# Changing a nanobody against a Tudor domain protein

The surface this nanobody covers is a patch of strands and loops where hydrophobic side chains lie among lysines and arginines. It belongs to the hypervirulence associated protein TUDOR domain-containing protein of Gammaproteobacteria. All structures and binding outcomes here come from computation, and none has been measured.

Target: MEFKKGDVVTWKSQAAGSWKTKTGTVISVLSAKGKPDRYVVEVPPPSGSKAKPKKYFPRTSALKKVEQDA

Starting binder: EVQLVESGGGVVQPGGSLRLSCAASGFTISSYSMYWYRQAAGIERELIASILRDGSTIYVKSVKGRFTISRDNSENTMYLQMNSLRAEDTGLYYCATRPSTDEDDLNLDHWGQGTLVTVSS

A model of the two together, with the target as the first chain:
Amino acid sequence: MEFKKGDVVTWKSQAAGSWKTKTGTVISVLSAKGKPDRYVVEVPPPSGSKAKPKKYFPRTSALKKVEQDA
Amino acid sequence: EVQLVESGGGVVQPGGSLRLSCAASGFTISSYSMYWYRQAAGIERELIASILRDGSTIYVKSVKGRFTISRDNSENTMYLQMNSLRAEDTGLYYCATRPSTDEDDLNLDHWGQGTLVTVSS
């Protein structure tokens, strides 16, 4: 699975015993020896929030690209 | 209390080398993923390298092959060996971590004060 900067991706992350779906934009690509690339994903705050966007480093196997034709 | 102290920054010509150190106290560095960030003037901090709990290392493509992250568990210290330095490598370098089981969260809790690297010709 390969992504690039600017791709919109989604994944399920676990917090407090429950799974939550996160969606964000790939902002950085990192390489590991003998492993698929790994991505920094930036998630905007909820609408109306003053918080800064949050950054995540999810496992590549959890990522799915969001199709942009809707 | 967790503390991270960077050292080893300086001024170097293009093509030169520097080795940065990140001395950690208050936790065991092999228990958590550790990160190097870089901040150039006018740009947000960017993740450039990580060493994961299992010892695997990850790099942005602009530094892969030139930079090597490592750790010495007996000295509780992480290193960044920087070779073939370029002008675009100029910036403030930070080490950081989040001592937590949530490995995919980059809202890191603990940061060093940074060490300045200047590559100029």

Residues are numbered sequentially along each chain, without an antibody numbering scheme. Each step modifies the current lead, the best design so far.

## Asn107 to Glu

The binder's Asn107, in the CDR3 loop, rests against target Lys54. With glutamate there, predicted binding is essentially unchanged, and the starting design stays. Glu107 hydrogen-bonds to the backbone of target Lys55, but neither this nor new contacts elsewhere brings a clear benefit.

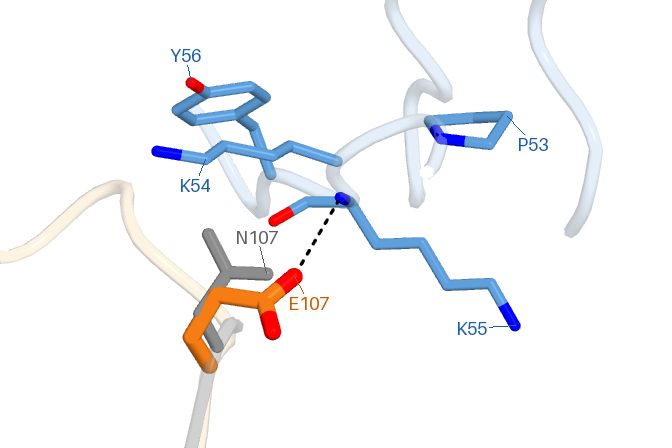
Asn107 to Glu, with the old side chain gray, the new one orange, and target Pro53, Lys54, Lys55 and Tyr56 blue. In every panel, a dashed line is a polar contact in that particular model; the text goes by what most predictions agree on, which may be fewer bonds.

## Thr57 to Glu

In CDR2, Thr57 only grazes target Ser31, Ala32 and Lys33. Glutamate makes predicted binding stronger and joins the current lead. It lies against target Lys33, and their backbones share a hydrogen bond, while binder Ser56 gains one to target Lys35. A negative charge probably suits this lysine-rich loop.

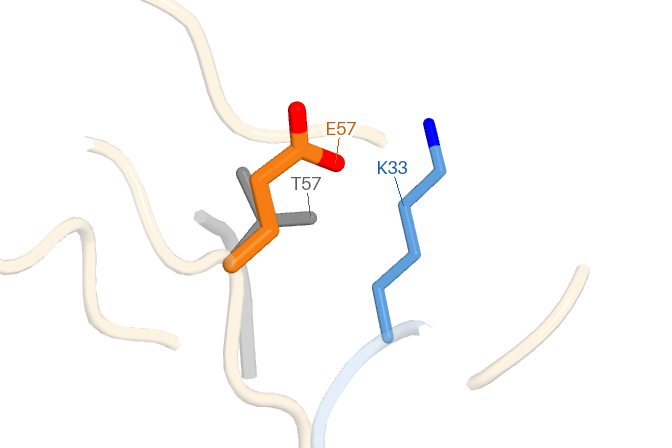
Thr57 to Glu, beside target Lys33.

## Ser50 to Lys and Leu106 to Phe

Ser50 in CDR2 brushes target Phe57. Leu106 in CDR3 nestles among target Val40, Lys55, Tyr56 and Phe57, bonding backbone to backbone with Lys55. After both changes, predicted binding is far weaker, and they are dropped. The binder cannot be placed reliably, so no contacts explain the loss. A buried charge or an oversized ring could be responsible.

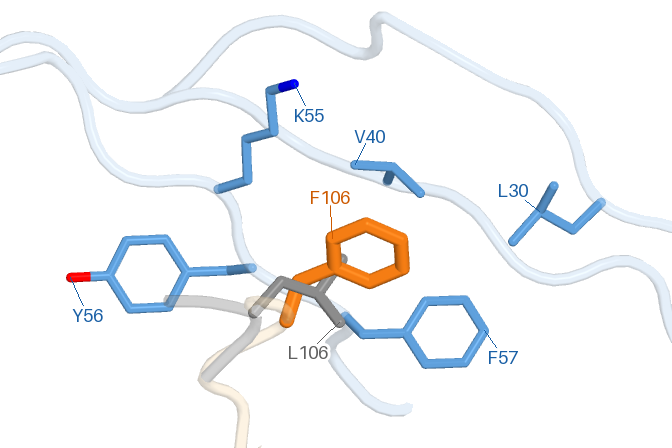
Leu106 to Phe, with target Leu30, Val40, Lys55, Tyr56 and Phe57.

## Ser50 to Leu and Leu106 to Met

The same binder pair, both near target Phe57, now becomes leucine and methionine. Predicted affinity is about the same, and neither is kept. Met106 reproduces leucine's contacts, perhaps because it is flexible and nonpolar. Leu50 meets target Phe57, but binder Tyr35 and Leu47 lose that ring, which may cancel any gain.

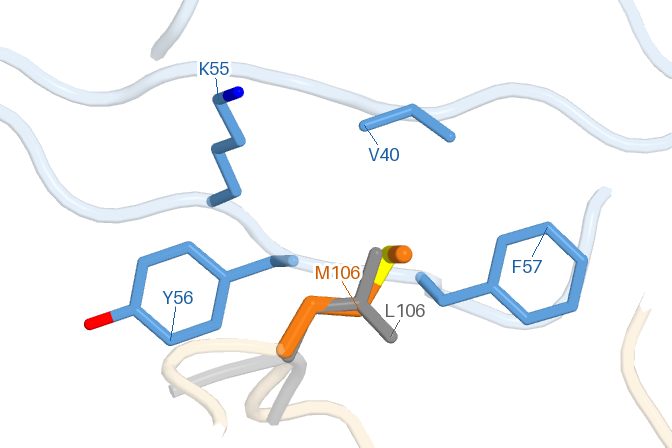
Leu106 to Met, among target Val40, Lys55, Tyr56 and Phe57.

## Leu106 to Thr

This step changes only binder Leu106, in its seat between target Val40 and Phe57. Predicted affinity is much lower with threonine, so leucine stays. No trustworthy complex emerges, but a short, polar, beta-branched side chain plausibly fills this hydrophobic site poorly.

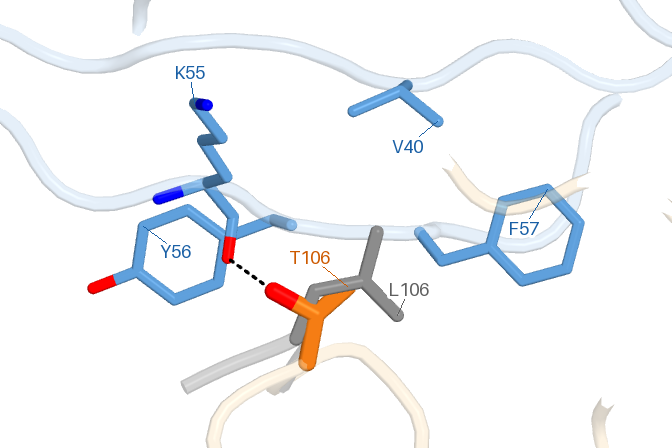
Leu106 to Thr, with target Val40, Lys55, Tyr56 and Phe57.

## Ile58 to Tyr

Ile58 in CDR2 touches target Leu30, Ala32, Arg38 and Phe57. Predicted binding is greatly improved by tyrosine, and this design becomes the current lead. Tyr58 keeps those partners and adds target Ser31. Its broad ring likely covers the patch more fully, with a hydroxyl that tolerates the polar rim.

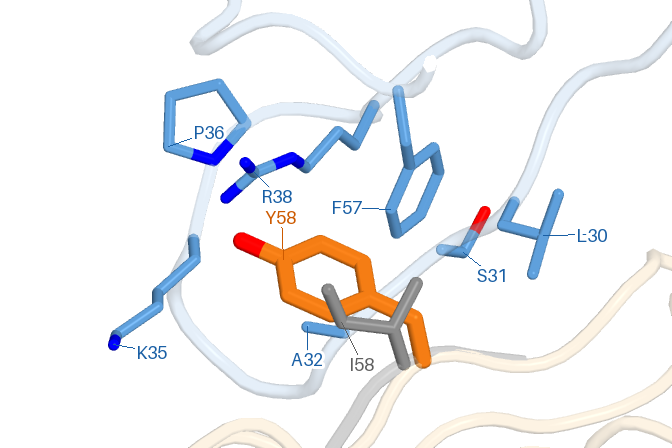
Ile58 to Tyr, with target Leu30, Ser31, Ala32, Arg38 and Phe57.

## Asp105 to Asn

Asp105 in CDR3 hardly reaches target Lys55 and Tyr56. Removing its charge leaves predicted binding about level, and the change is set aside. Asparagine is just as peripheral, suggesting that the charge contributes little.

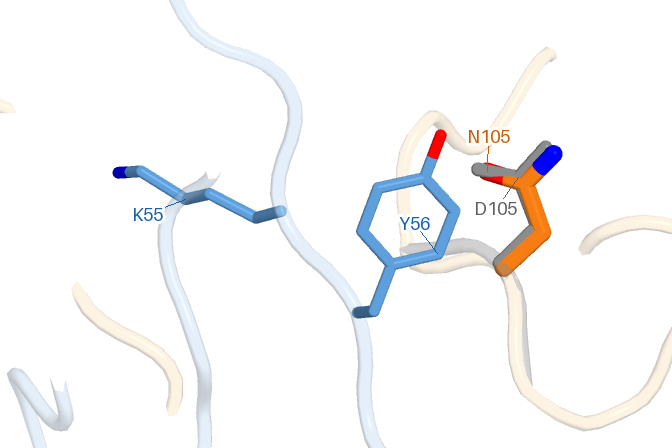
Asp105 to Asn, near target Lys55 and Tyr56.

## Leu52 to Asp

Leu52 in CDR2 makes glancing contact with target Arg38 and Phe57. The aspartate variant is comparable by the score and is not adopted. Asp52 forms a salt bridge with target Arg38, possibly offset by the loss of the one between binder Asp54 and target Lys35.

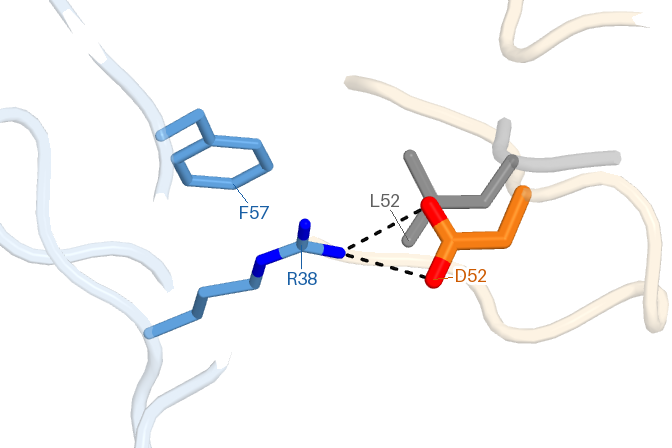
Leu52 to Asp, near target Arg38 and Phe57.

## Ser56 to Asp and Thr101 to Tyr

Ser56 in CDR2 hydrogen-bonds to target Lys35, while Thr101 in CDR3 has no lasting target contact. Predicted affinity scarcely moves with the pair, so the current lead stands. Asp56 forms a salt bridge with target Lys35 as binder Asp54 loses its own, so the lysine seems simply to trade partners. Tyr101 finds no steady contact.

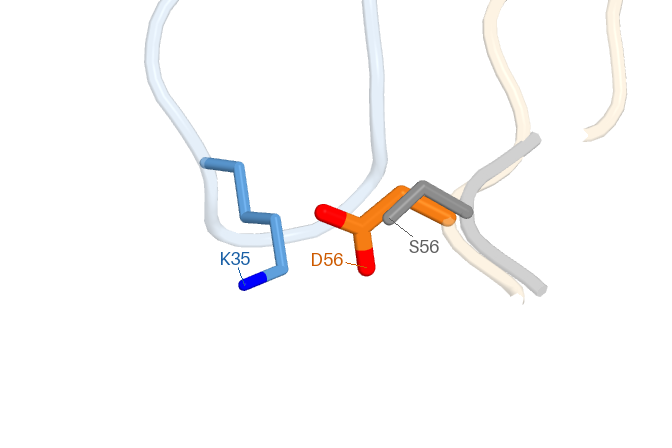
Ser56 to Asp, beside target Lys35.

## Asn107 to Pro

In the current lead, Asn107 leans on target Lys54. Predicted binding is reduced with proline, which is discarded. Pro107 only skims target Lys55. Its rigid ring and missing backbone NH may suit this stretch of CDR3 poorly.

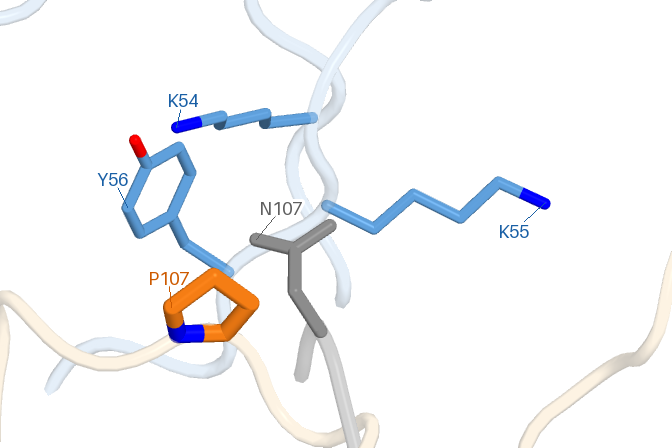
Asn107 to Pro, with target Lys54, Lys55 and Tyr56.

## Asn107 to Ser

Serine is next to replace binder Asn107 alongside target Lys54. Predicted binding is effectively unchanged, and asparagine remains. Ser107 also gives up most of that contact, which suggests that proline's penalty comes from its backbone.

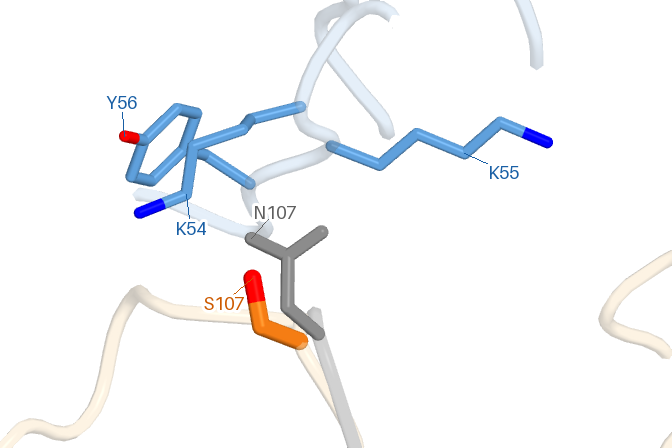
Asn107 to Ser, with target Lys54, Lys55 and Tyr56.

## Asp104 to Ser and Asn107 to Glu

Asp104 in CDR3 forms salt bridges with target Arg38 and Arg59, touches Phe57 and Pro58, and shares a backbone hydrogen bond with Phe57. Binder Asn107 sits against target Lys54. With both changed, predicted affinity is higher, and both are carried forward.

Ser104 retains only the backbone bond. Glu107 keeps the contact with target Lys54 and adds a hydrogen bond to the Lys55 backbone. Glutamate alone made no clear difference in the starting design, but serine is never tested alone, so neither can take the credit. Perhaps the lost salt bridges did not repay the cost of stripping water from aspartate.

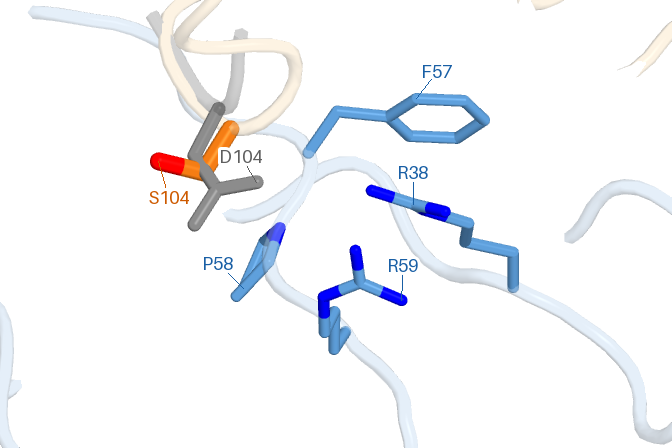
Asp104 to Ser, with target Arg38, Phe57, Pro58 and Arg59.

## Thr101 to Tyr

Binder Thr101, still without a stable partner on the target, now changes by itself. By the score, the variant is on a par with the current lead, and it is not kept. Tyrosine also fails to engage the target, the likely reason it matters so little.

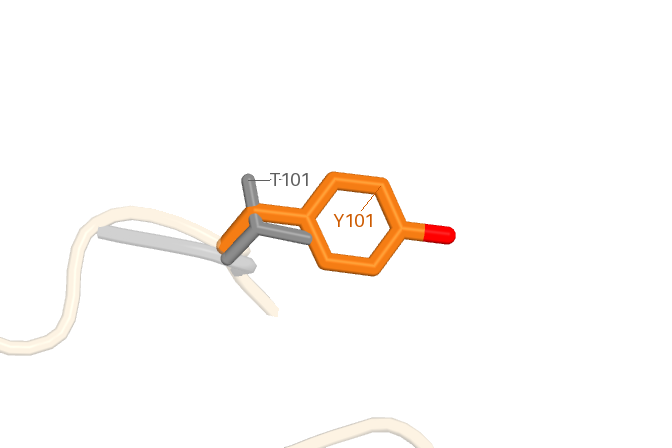
Thr101 to Tyr, with no target residue near enough to draw.

## Tyr58 to Val and Glu107 to Leu

Binder Tyr58 spans target Leu30, Ser31, Ala32, Arg38 and Phe57, while binder Glu107 engages target Lys54 and Lys55. Replacing both makes predicted binding much weaker, and the pair is rejected. Val58 falls short of target Arg38, and Leu107 holds no steady contact. Either loss could matter, and this step cannot separate them.

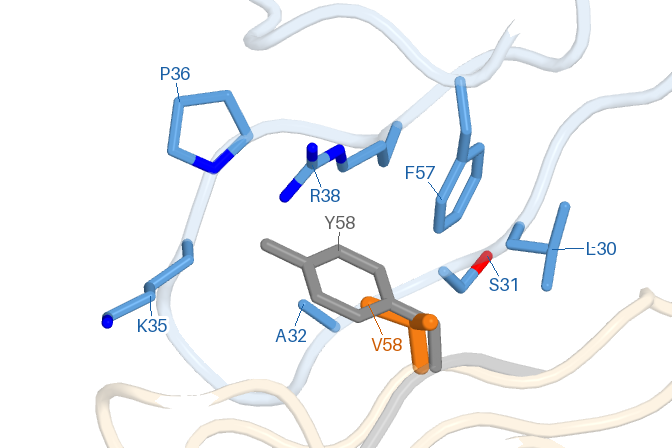
Tyr58 to Val, with target Leu30, Ser31, Ala32, Arg38 and Phe57.

## Tyr58 to Gln

Here binder Tyr58 alone is replaced on that same patch. Glutamine is inferior by the score, so tyrosine stays. Gln58 holds only target Leu30 and Phe57, and binder Ser56 loses its hydrogen bond to target Lys35. A slender polar chain apparently cannot match the ring's coverage.

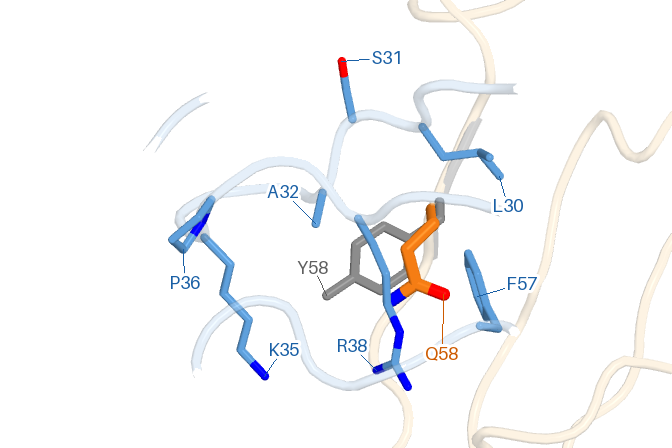
Tyr58 to Gln, with target Leu30, Ser31, Ala32, Arg38 and Phe57.

## Tyr59 to His

Tyr59 in CDR2 pairs its backbone with that of target Ser31. Histidine gives similar predicted affinity and is passed over. The hydrogen bond survives, presumably because it needs no side-chain atoms.

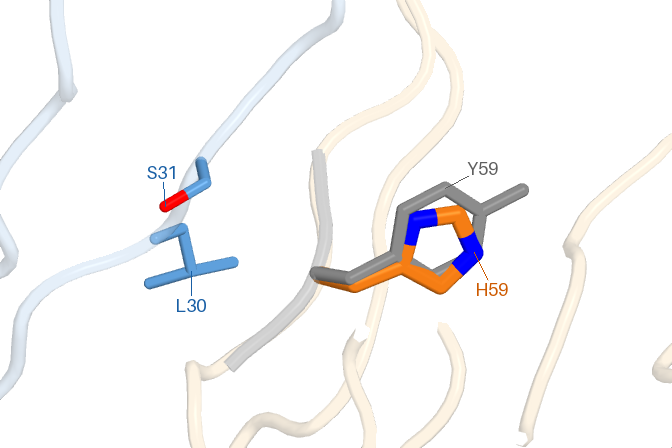
Tyr59 to His, near target Leu30 and Ser31.

## Asp54 to Asn

Asp54 in CDR2 forms a salt bridge with target Lys35. Predicted binding holds about steady with asparagine, leaving the current lead in place. Asn54 scarcely reaches the lysine, so the bridge appears to be worth little.

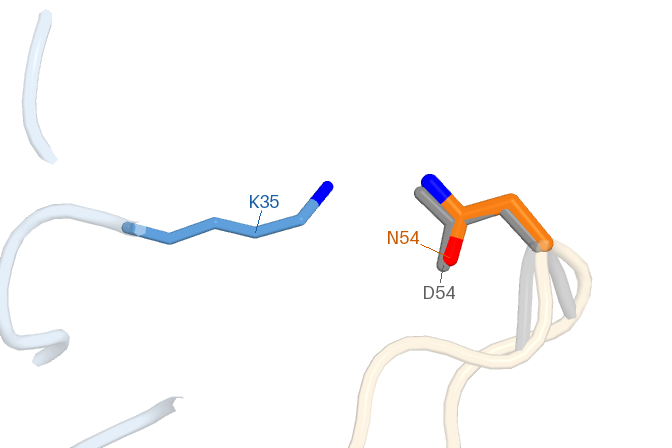
Asp54 to Asn, near target Lys35.

## The resulting design

The best design carries Thr57 to Glu, Ile58 to Tyr, Asp104 to Ser and Asn107 to Glu. Its predicted binding is far stronger than that of the starting design, and its interface is modelled with confidence.

Final binder: EVQLVESGGGVVQPGGSLRLSCAASGFTISSYSMYWYRQAAGIERELIASILRDGSEYYVKSVKGRFTISRDNSENTMYLQMNSLRAEDTGLYYCATRPSTDESDLELDHWGQGTLVTVSS

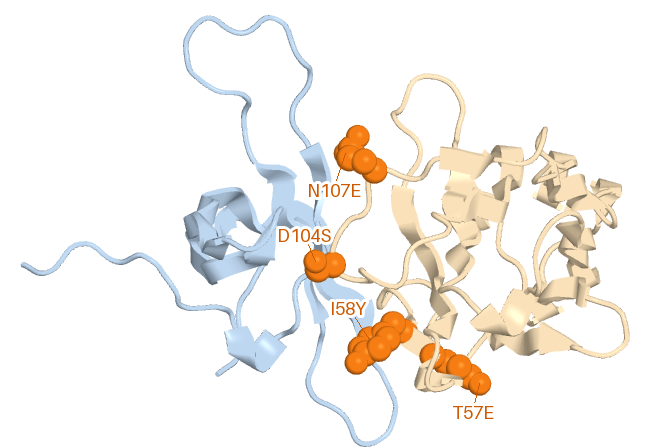
The final complex, with the target pale blue, the binder pale orange and the changed side chains as orange spheres.

## What this target wants from a binder

The predictions favor two anchors, both touching target Phe57. Binder position 58 does best with tyrosine, whose ring reaches target Leu30, Ser31, Ala32 and Arg38. Binder position 106 suits leucine or a similar nonpolar chain, with methionine tolerated alongside Leu50. Backbone hydrogen bonds frame these anchors, joining binder residues 59, 104 and 106 to target Ser31, Phe57 and Lys55, respectively.

Around this core, the predictions favor binder Ser104 and Glu107 together, and also Glu57, although its contact with target Lys33 is not prominent in the final complex. Despite the target's many positive charges, adding or removing a salt bridge is a poor guide to predicted affinity.

The binder changes to avoid are smaller side chains at 58, threonine at 106, proline at 107, and the combination of Lys50 with Phe106.